The target is shikimate kinase from Pseudomonadota.

Target sequence: MKSQHIFLVGPMGAGKTTIGKHLAGLLGLSFIDVDSEIETRAGADIQWIFDMEGEAGFRERESKVLADLVADKQPKVIATGGGIVLSGDNRGILQASGLVVYLSATFEQLVERTKRDKTRPLLQVDDREAVIKQLIETRSPLYNQVADLVFPSGSTQPLKLAKKLAEAVSSL

Starting binder sequence: QTWEEFQKEEIKLLKNPSFLRAFTELILMEIFEGSPVRDDDELFEKYVDEQFEIYKPVYEALR

A model of the two together, with the target as the first chain:
């Protein structure tokens, strides 16, 4: 059965949490951020979880939180981490449980959002850009697989984008 | 042609240590998005160094 949840997916720096909060307010729905919920349930921040349980533990908690959030049928706007789509089980939950909004990013936006200005850059600029291109190639199909709506993220003010999203969701 | 084929190409690239380190940095930037860890360059670099050493034998062993 198709749920009334609204999920925001997309790469880091797309503004999923800020846009999601505005969207929830416009629609009169609760807002949940999966990463914040992971921390709340663990009683610890992401750093502690990573220290104790590594990447695998973080991903396991992410999937558990997603599953628990959708089991509660009260409609919510749910902001997700950039890597949530890596799990096939997570993709199945997203597809089955509501409307998925993909906040997309260009290569140039990802380069800018991942910039480090310190004295120790990546070994080579070409390697960082090559990795970003590869990440787009492996992640974009997964985001597109689950997406019902695709909106470019950008320099547009988050509230303005949230209003566009609220209009798009309401016209369905 | 599928996500598995993209993953296979990614694994080939990740056997290059320079590429793997850059990949590790990006993955951790994503996981630590919004965390103070991401704003503390020395601490973040420590996580990158440790995670790179975890990833290295994994990707070296894959085909």
């Amino acid at each position: 059965m198709k749920s009334q949840h609204i999920f925001l997916v997309g790469p880091m720096g797309a503004g999923k949490t800020t846009i999601g909060k505005h969207l929830a307010g416009l629609l009169g729905l609760s807002f949940i951020d999966v990463d914040s919920e992971i921390e709340t349930r663990a009683g610890a921040d992401i750093q502690w979880i990573f220290d104790m349980e590594g990447e695998a533990g973080f991903r396991e908690r992410e999937s558990k939180v997603l599953a628990d959030l959708v089991a509660d049928k009260q409609p919510k706007v749910i902001a997700t981490g950039g890597g949530i789509v890596l799990s096939g089980d997570n993709r199945g939950i997203l597809q089955a449980s509501g409307l998925v909004v993909y906040l997309s990013a260009t290569f140039e936006q990802l380069v800018e959002r991942t910039k480090r200005d310190k004295t120790r850059p990546l070994l080579q600029v070409d390697d960082r850009e090559a990795v970003i291109k590869q990440l787009i190639e492996t992640r974009s199909p997964l985001y597109n697989q689950v997406a019902d709506l695709v909106f470019p993220s950008g320099s547009t003010q988050p509230l303005k984008l949230a209003k566009k999203l609220a209009e798009a969701v309401s016209s369905l | 042609q599928t996500w598995e084929e993209f993953q296979k190409e990614e694994i080939k690239l990740l056997k290059n240590p320079s590429f793997l380190r850059a990949f590790t940095e990006l993955i951790l930037m994503e996981i630590f998005e919004g965390s103070p860890v991401r704003d503390d360059d020395e601490l973040f670099e420590k996580y990158v160094d440790e995670q790179f050493e975890i990833y290295k034998p994994v990707y070296e062993a894959l085909r």

All structures and binding effects described here are computed predictions, not experimental measurements.

What does E25G/E30Q do to the starting design? Predicted affinity decreases sharply. The binder's Glu25 forms a salt bridge with target Arg116 and touches Leu122, whereas glycine keeps no steady contact. The binder's Glu30 pairs with target Arg59 and Arg139 and rests against Met12 and Gly82, and glutamine keeps only the Gly82 contact. Losing acids that face arginines is a plausible cause, though the two mutations cannot be judged separately. The starting design remains the running best.

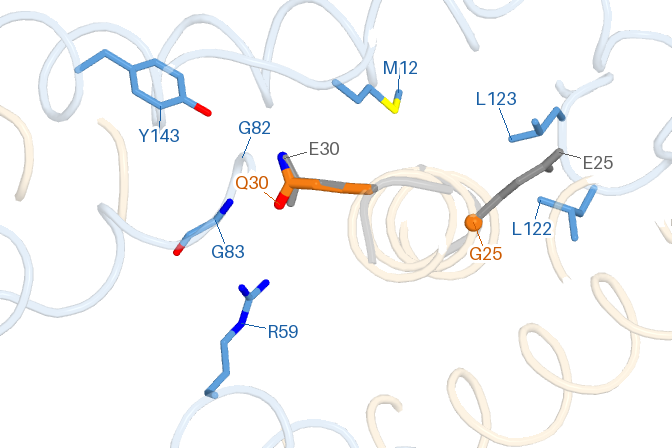
E30Q and E25G near target Met12, Arg59, Gly82 and Leu122, with old side chains in gray, new ones in orange and target residues in blue. Throughout, dashed lines are the polar contacts of just the one model drawn; some don't hold up in repeat predictions, and the text doesn't count them.

How does the binder fare with E9L/F44D? Predicted affinity falls steeply, and the variant cannot be placed reliably on the target. Leucine removes the like charge that binder Glu9, in the first helix, holds near target Glu137. Aspartate replaces the ring of binder Phe44, in the third helix, which lies against target Arg116. An aromatic face may suit that arginine better than a short acid, but either mutation could be responsible.

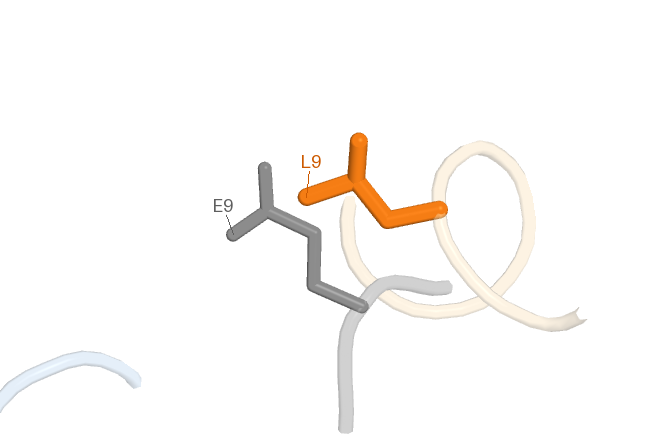
E9L, with the variant laid onto the earlier design's pose and no target residue close enough to draw.

What about E9D/M29N? Again there is a large decrease in predicted affinity, with no dependable binding pose. Aspartate shortens the binder's Glu9 while keeping its charge. Asparagine puts a short, polar group in place of Met29, which reaches from the binder's second helix to target Met12 and Thr114. The loss of that nonpolar contact is a reasonable suspect, though this round does not isolate it.

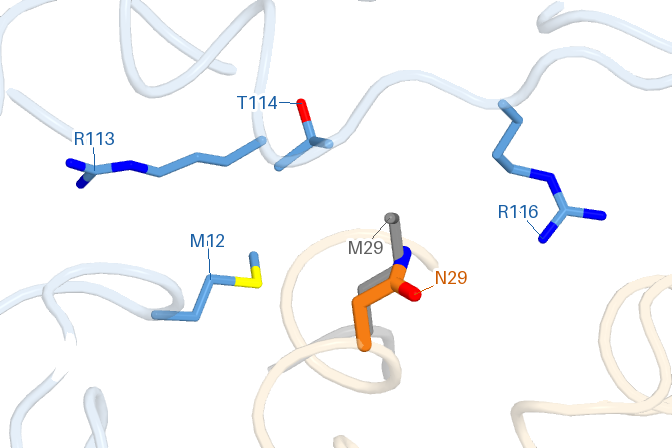
M29N laid onto the earlier design's pose, near target Met12, Arg113, Thr114 and Arg116.

Where does E25D/F32L take the design? Predicted affinity drops a long way, and the pose is uncertain. Both mutations keep the character of a side chain but shrink it. Binder Glu25 reaches target Arg116, while binder Phe32 covers target Ile46, Gln47 and Phe50. The smaller replacements may fall short of these partners, but there are no trustworthy new contacts to confirm it.

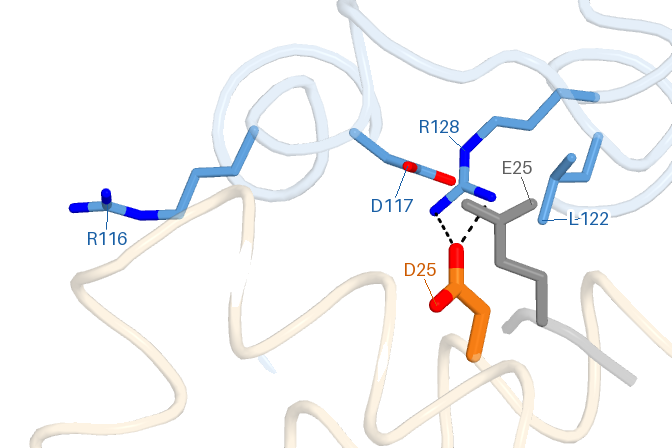
E25D with target Arg116, Asp117, Leu122 and Arg128.

What happens with M29Q alone? Predicted affinity decreases greatly, and once more no reliable pose emerges. Glutamine is about as long as methionine but ends in a polar amide. Since this single mutation is enough to cause the drop, and asparagine also appeared in a much weaker prediction, the surface formed by target Met12 and Thr114 probably disfavors an amide at binder position 29.

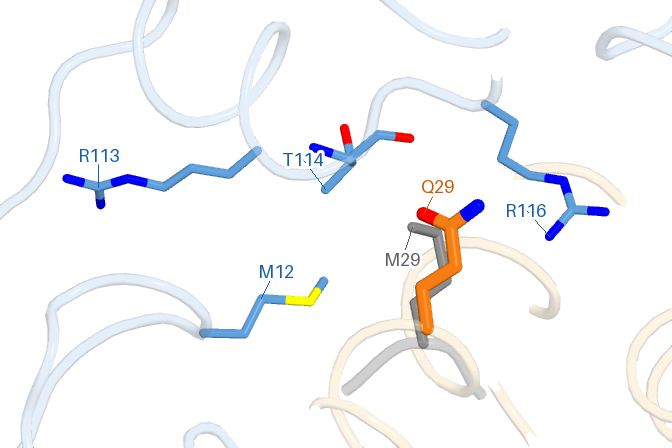
M29Q laid onto the earlier design's pose, beside target Met12, Arg113, Thr114 and Arg116.

How does F6Y/A22P compare with the running best? Its predicted affinity is far lower, and its placement is doubtful. Binder Phe6 only grazes target Gln134, Glu137 and Thr138, and tyrosine adds a hydroxyl to it. Binder Ala22 sits in the second helix against target Asp127 and Val131. Proline cannot donate a backbone hydrogen bond and may distort that helix, although the tyrosine is not cleared of blame.

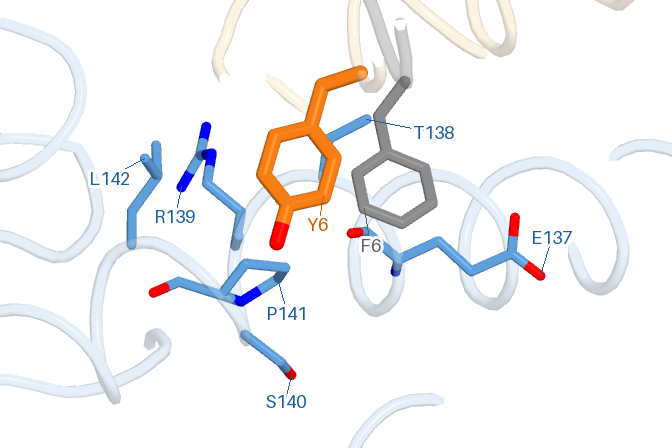
F6Y laid onto the earlier design's pose, with target residues Glu137 through Leu142.

What follows from Y47W/Y55K, both in the binder's third helix? Predicted affinity decreases. Binder Tyr47 hydrogen bonds to target Gln47 and Asp51 and lies against target Phe50. Tryptophan still touches the first two, but loses the hydrogen bonds and the Phe50 contact. At binder position 55, lysine trades tyrosine's hydrogen bond and ring contact with target Glu55 for a salt bridge. The new charge pair evidently does not offset what is lost, and which mutation costs more is unresolved.

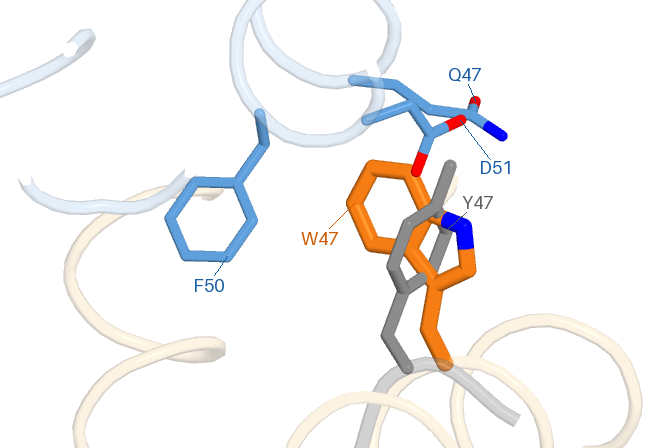
Y47W with target Gln47, Phe50 and Asp51.

What is the effect of W3E/A22I? Predicted affinity increases greatly, and this variant becomes the running best. Binder Trp3 lay against target Thr138 and Leu142 and hydrogen bonded to the Thr138 backbone, whereas glutamate only brushes Leu142 and Gln145. Isoleucine at binder position 22 keeps alanine's contacts with target Asp127 and Val131 and also reaches Arg128. Nearby, binder Leu13 gains target Val131, and binder Phe19 shifts from target Ala130 and Gln134 toward Asp127. Fuller packing at position 22 may help, as may freeing the first helix from a bulky tryptophan. Both mutations are carried forward, and neither can claim the gain alone.

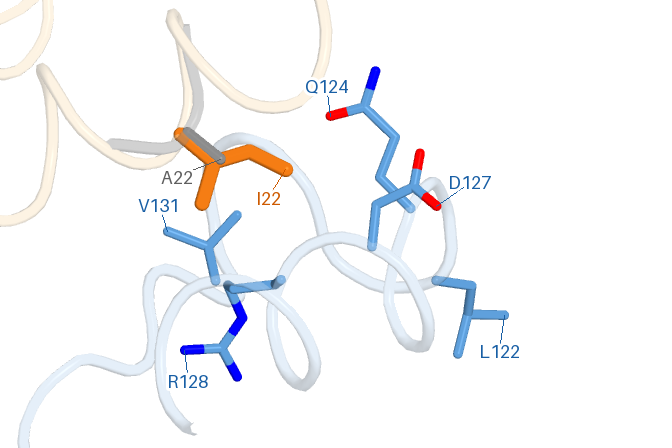
A22I among target Leu122, Gln124, Asp127, Arg128 and Val131.

On this new background, what does F23V do? It brings a large decrease in predicted affinity. Valine touches target Val131 just as the binder's Phe23 does, so the direct contacts do not explain the result. Elsewhere, binder Phe6 and Glu10 lose contacts with target Gln134. The large ring may help hold the binder's helices in place, and valine is both smaller and less comfortable in a helix.

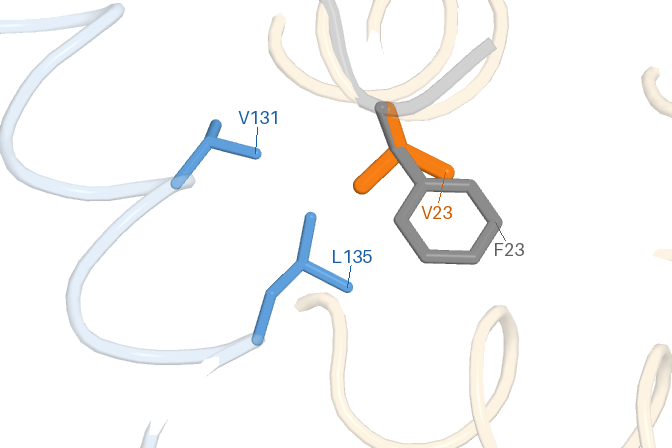
F23V beside target Val131 and Leu135.

And F19Q, one turn earlier in the same helix? Predicted affinity increases, making this the running best, with W3E/F19Q/A22I in place. Glutamine keeps the contacts of binder Phe19 with target Asp127 and Val131 and adds a hydrogen bond to Asp127. An amide plausibly suits that acid better than a nonpolar ring does. The binder's first helix also settles differently: its Glu3 meets target Arg59 and Leu86, and its Gln1 forms a backbone hydrogen bond with target Gly88. These shifts may contribute too.

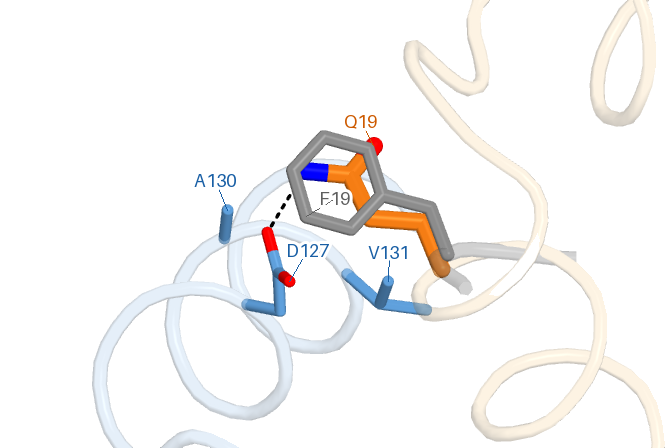
F19Q with target Asp127, Ala130 and Val131.

What comes of I27M/E45T? Predicted affinity is essentially unchanged, so the running best stays. Binder Ile27 hardly reaches the target, while methionine settles against its Leu135 and Arg139. Threonine gives up the salt bridge between binder Glu45 and target Arg120, and hydrogen bonds to Arg116 instead. The gains and losses may cancel, or each may matter little.

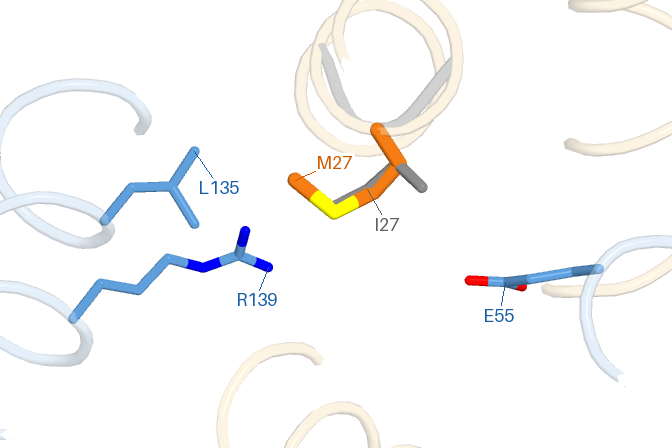
I27M near target Glu55, Leu135 and Arg139.

Does S18T/R38H make a difference? Predicted affinity holds level. Threonine exchanges the hydrogen bond between binder Ser18 and target Asp127 for contact with Gln124 and Asp127. In a binder loop, Arg38 only skims target Met12 and Arg113, while histidine makes a backbone hydrogen bond with Arg116. Both positions appear to have some latitude, and neither mutation is kept.

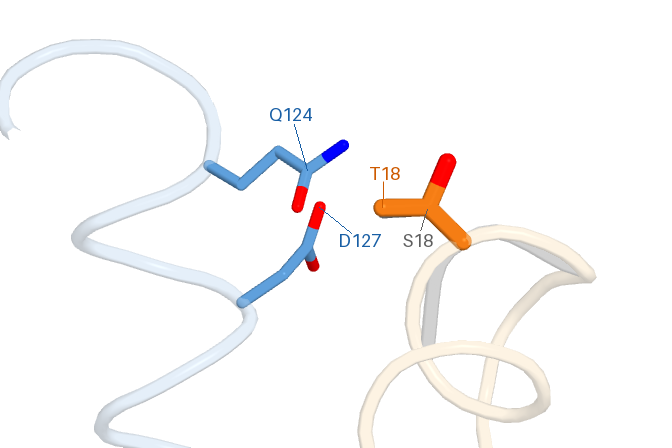
S18T beside target Gln124 and Asp127.

How does the interface respond to M29Y? There is no appreciable change in predicted affinity, and methionine stays. Tyrosine rests against target Met12, Thr114 and Arg116, the same partners that binder Met29 has in the running best. Set beside the earlier asparagine and glutamine variants, this suggests that the site needs a sizable nonpolar surface, which either a flexible chain or a ring can supply.

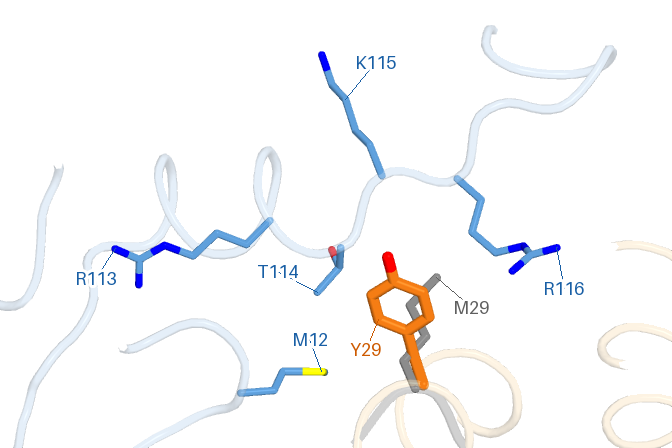
M29Y with target Met12 and the stretch from Arg113 to Arg116.

What does E25S/Y47I bring? Predicted affinity stays about the same. In the running best, binder Glu25 no longer has a steady target contact, and serine only grazes Arg116. Isoleucine loses the hydrogen bonds of binder Tyr47 to target Gln47 and Asp51 but keeps contact with target Phe50. Those bonds seem dispensable here, so their loss may not explain the earlier Y47W/Y55K result. The pair is not adopted.

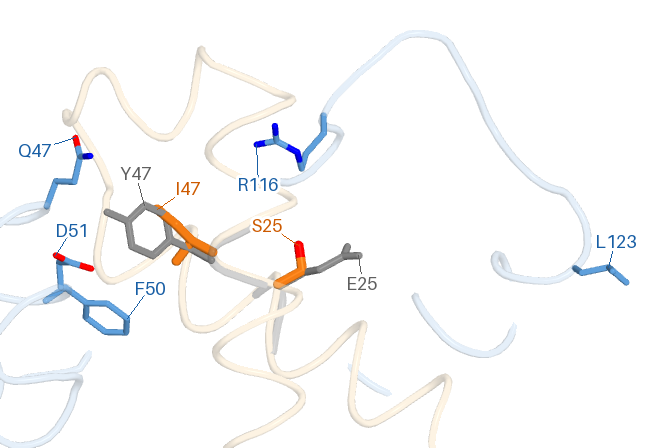
Y47I and E25S with target Gln47, Phe50, Asp51, Arg116 and Leu123.

What if the mutation is E25M? Predicted affinity neither increases nor decreases noticeably. Methionine lies against target Arg116, adding a contact that binder Glu25 lacks, without a computed benefit. Position 25 thus appears tolerant in this background. The earlier drops with glycine and aspartate could reflect their partner mutations, their poor fit in a helix, or the salt bridge present in the starting design.

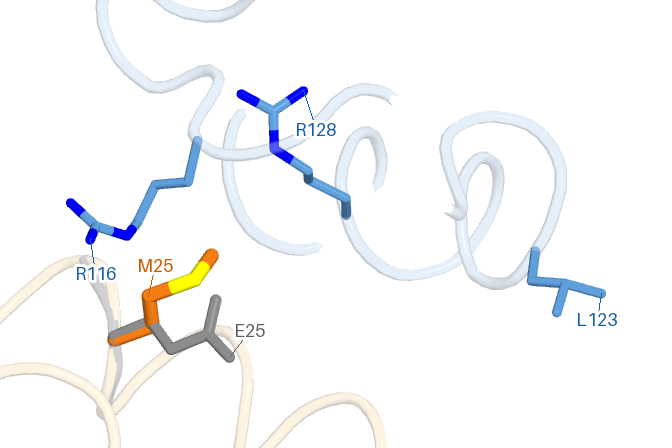
E25M near target Arg116, Leu123 and Arg128.

How does E3M/E33L turn out? Predicted affinity is little changed. Methionine keeps the contacts of binder Glu3 with target Arg59 and Leu86 and extends to Ile84 and Ser87. In the loop after the binder's second helix, leucine still touches target Met12 but loses the hydrogen bond from Glu33 to the backbone of target Gly13. Neither acid seems essential, although opposing effects could be hidden in the pair. The running best stands.

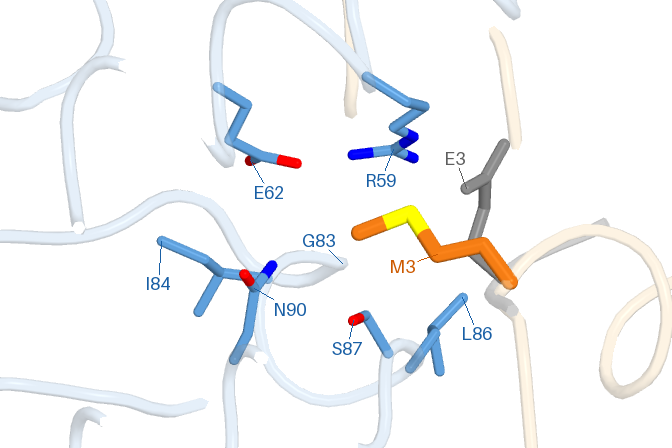
E3M among target Arg59, Glu62, Gly83, Ile84, Leu86, Ser87 and Asn90.

What is the result of F6M? Predicted affinity remains comparable, and phenylalanine is retained. Binder Phe6 now nestles among target Leu86, Thr138, Arg139 and Leu142. Methionine keeps only the leucines, which suggests that nonpolar contact with them is enough and a ring is optional.

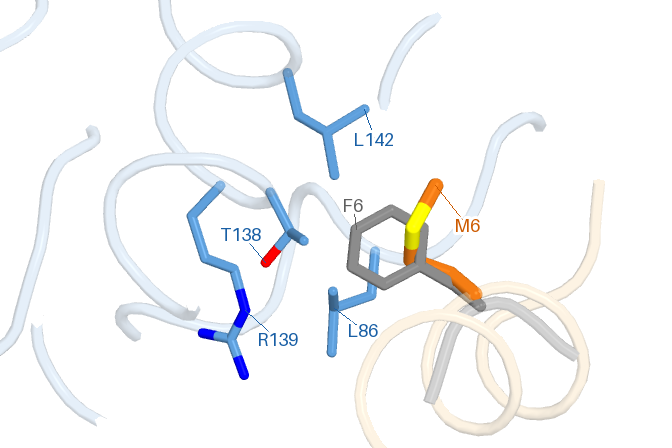
F6M with target Leu86, Thr138, Arg139 and Leu142.

What about N16S/Y47K? The pair leaves predicted affinity about where it is and is not kept. Serine, like the binder's loop residue Asn16, only brushes target Asp127. Lysine replaces binder Tyr47's hydrogen bonds and Phe50 contact with a salt bridge to target Asp51, while still touching target Gln47. Taken with the isoleucine variant, this suggests that position 47 can engage either the acidic or the nonpolar part of this patch.

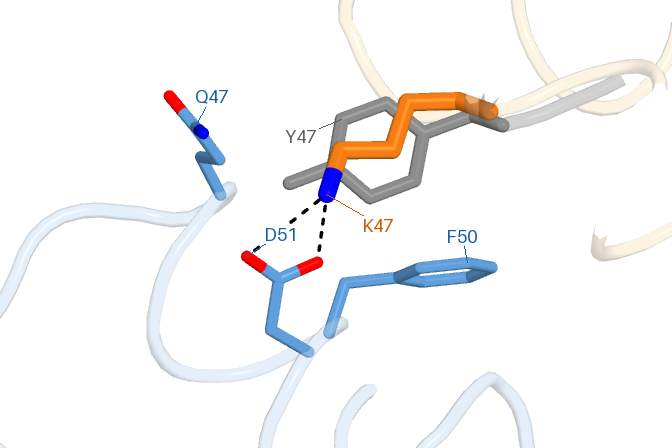
Y47K beside target Gln47, Phe50 and Asp51.

How does F44Y compare? Predicted affinity is steady. Tyrosine lies against target Arg116 just as binder Phe44 does, and its hydroxyl finds no new partner. This fits the idea, raised by the aspartate variant, that the aromatic face is what suits this arginine. The running best is unchanged.

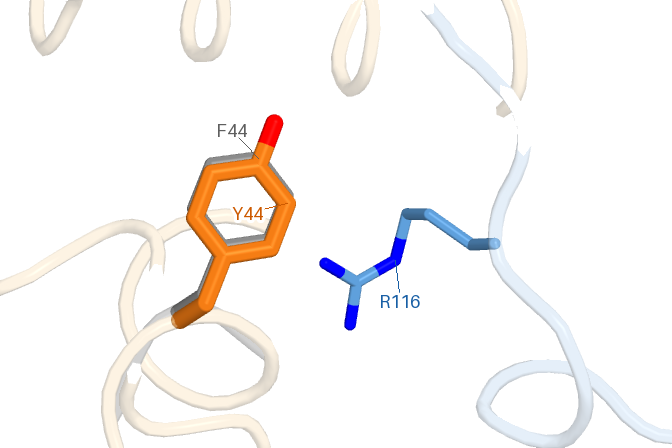
F44Y against target Arg116.

The best design overall carries W3E/F19Q/A22I, with a confidently modelled interface and much higher predicted affinity than the start.

Final binder sequence: QTEEEFQKEEIKLLKNPSQLRIFTELILMEIFEGSPVRDDDELFEKYVDEQFEIYKPVYEALR

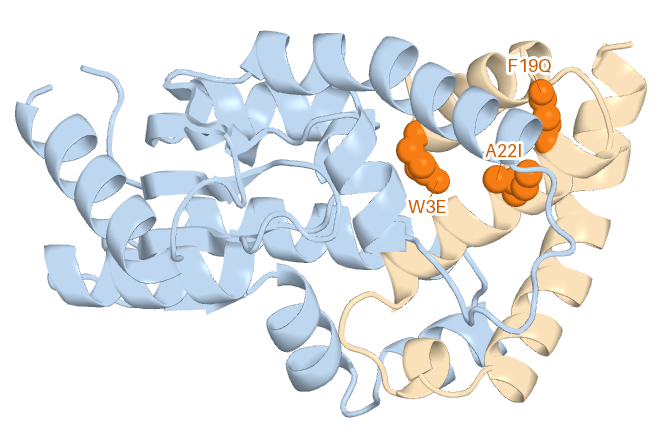
The whole final complex, with the target in pale blue, the binder in pale orange and the side chains that differ from the start as orange spheres.

The predictions favor a binder whose second helix carries the interface. Facing target Asp127, Arg128 and Val131, they favor a hydrogen-bonding glutamine at binder position 19 and isoleucine at 22, the latter gained together with the replacement of Trp3. They call for a large ring at 23, near target Leu135, and methionine or tyrosine at 29, against target Met12 and Thr114. Binder Glu30, paired with target Arg59, and Phe32, against target Ile46 and Phe50, look worth keeping, though each was changed only alongside another mutation.

On the flanking helices, the predictions favor a nonpolar side chain at binder position 6, for target Leu86 and Leu142, and an aromatic one at 44, for target Arg116. Binder positions 3, 18, 25 and 47 accept some variety in the improved design, where extra contacts alone bring no predicted gain. The clearest things to avoid are glutamine at 29 and valine at 23. Paired mutations also argue for caution with asparagine at 29, aspartate at 44, Y47W/Y55K, and proline or glycine within the second helix.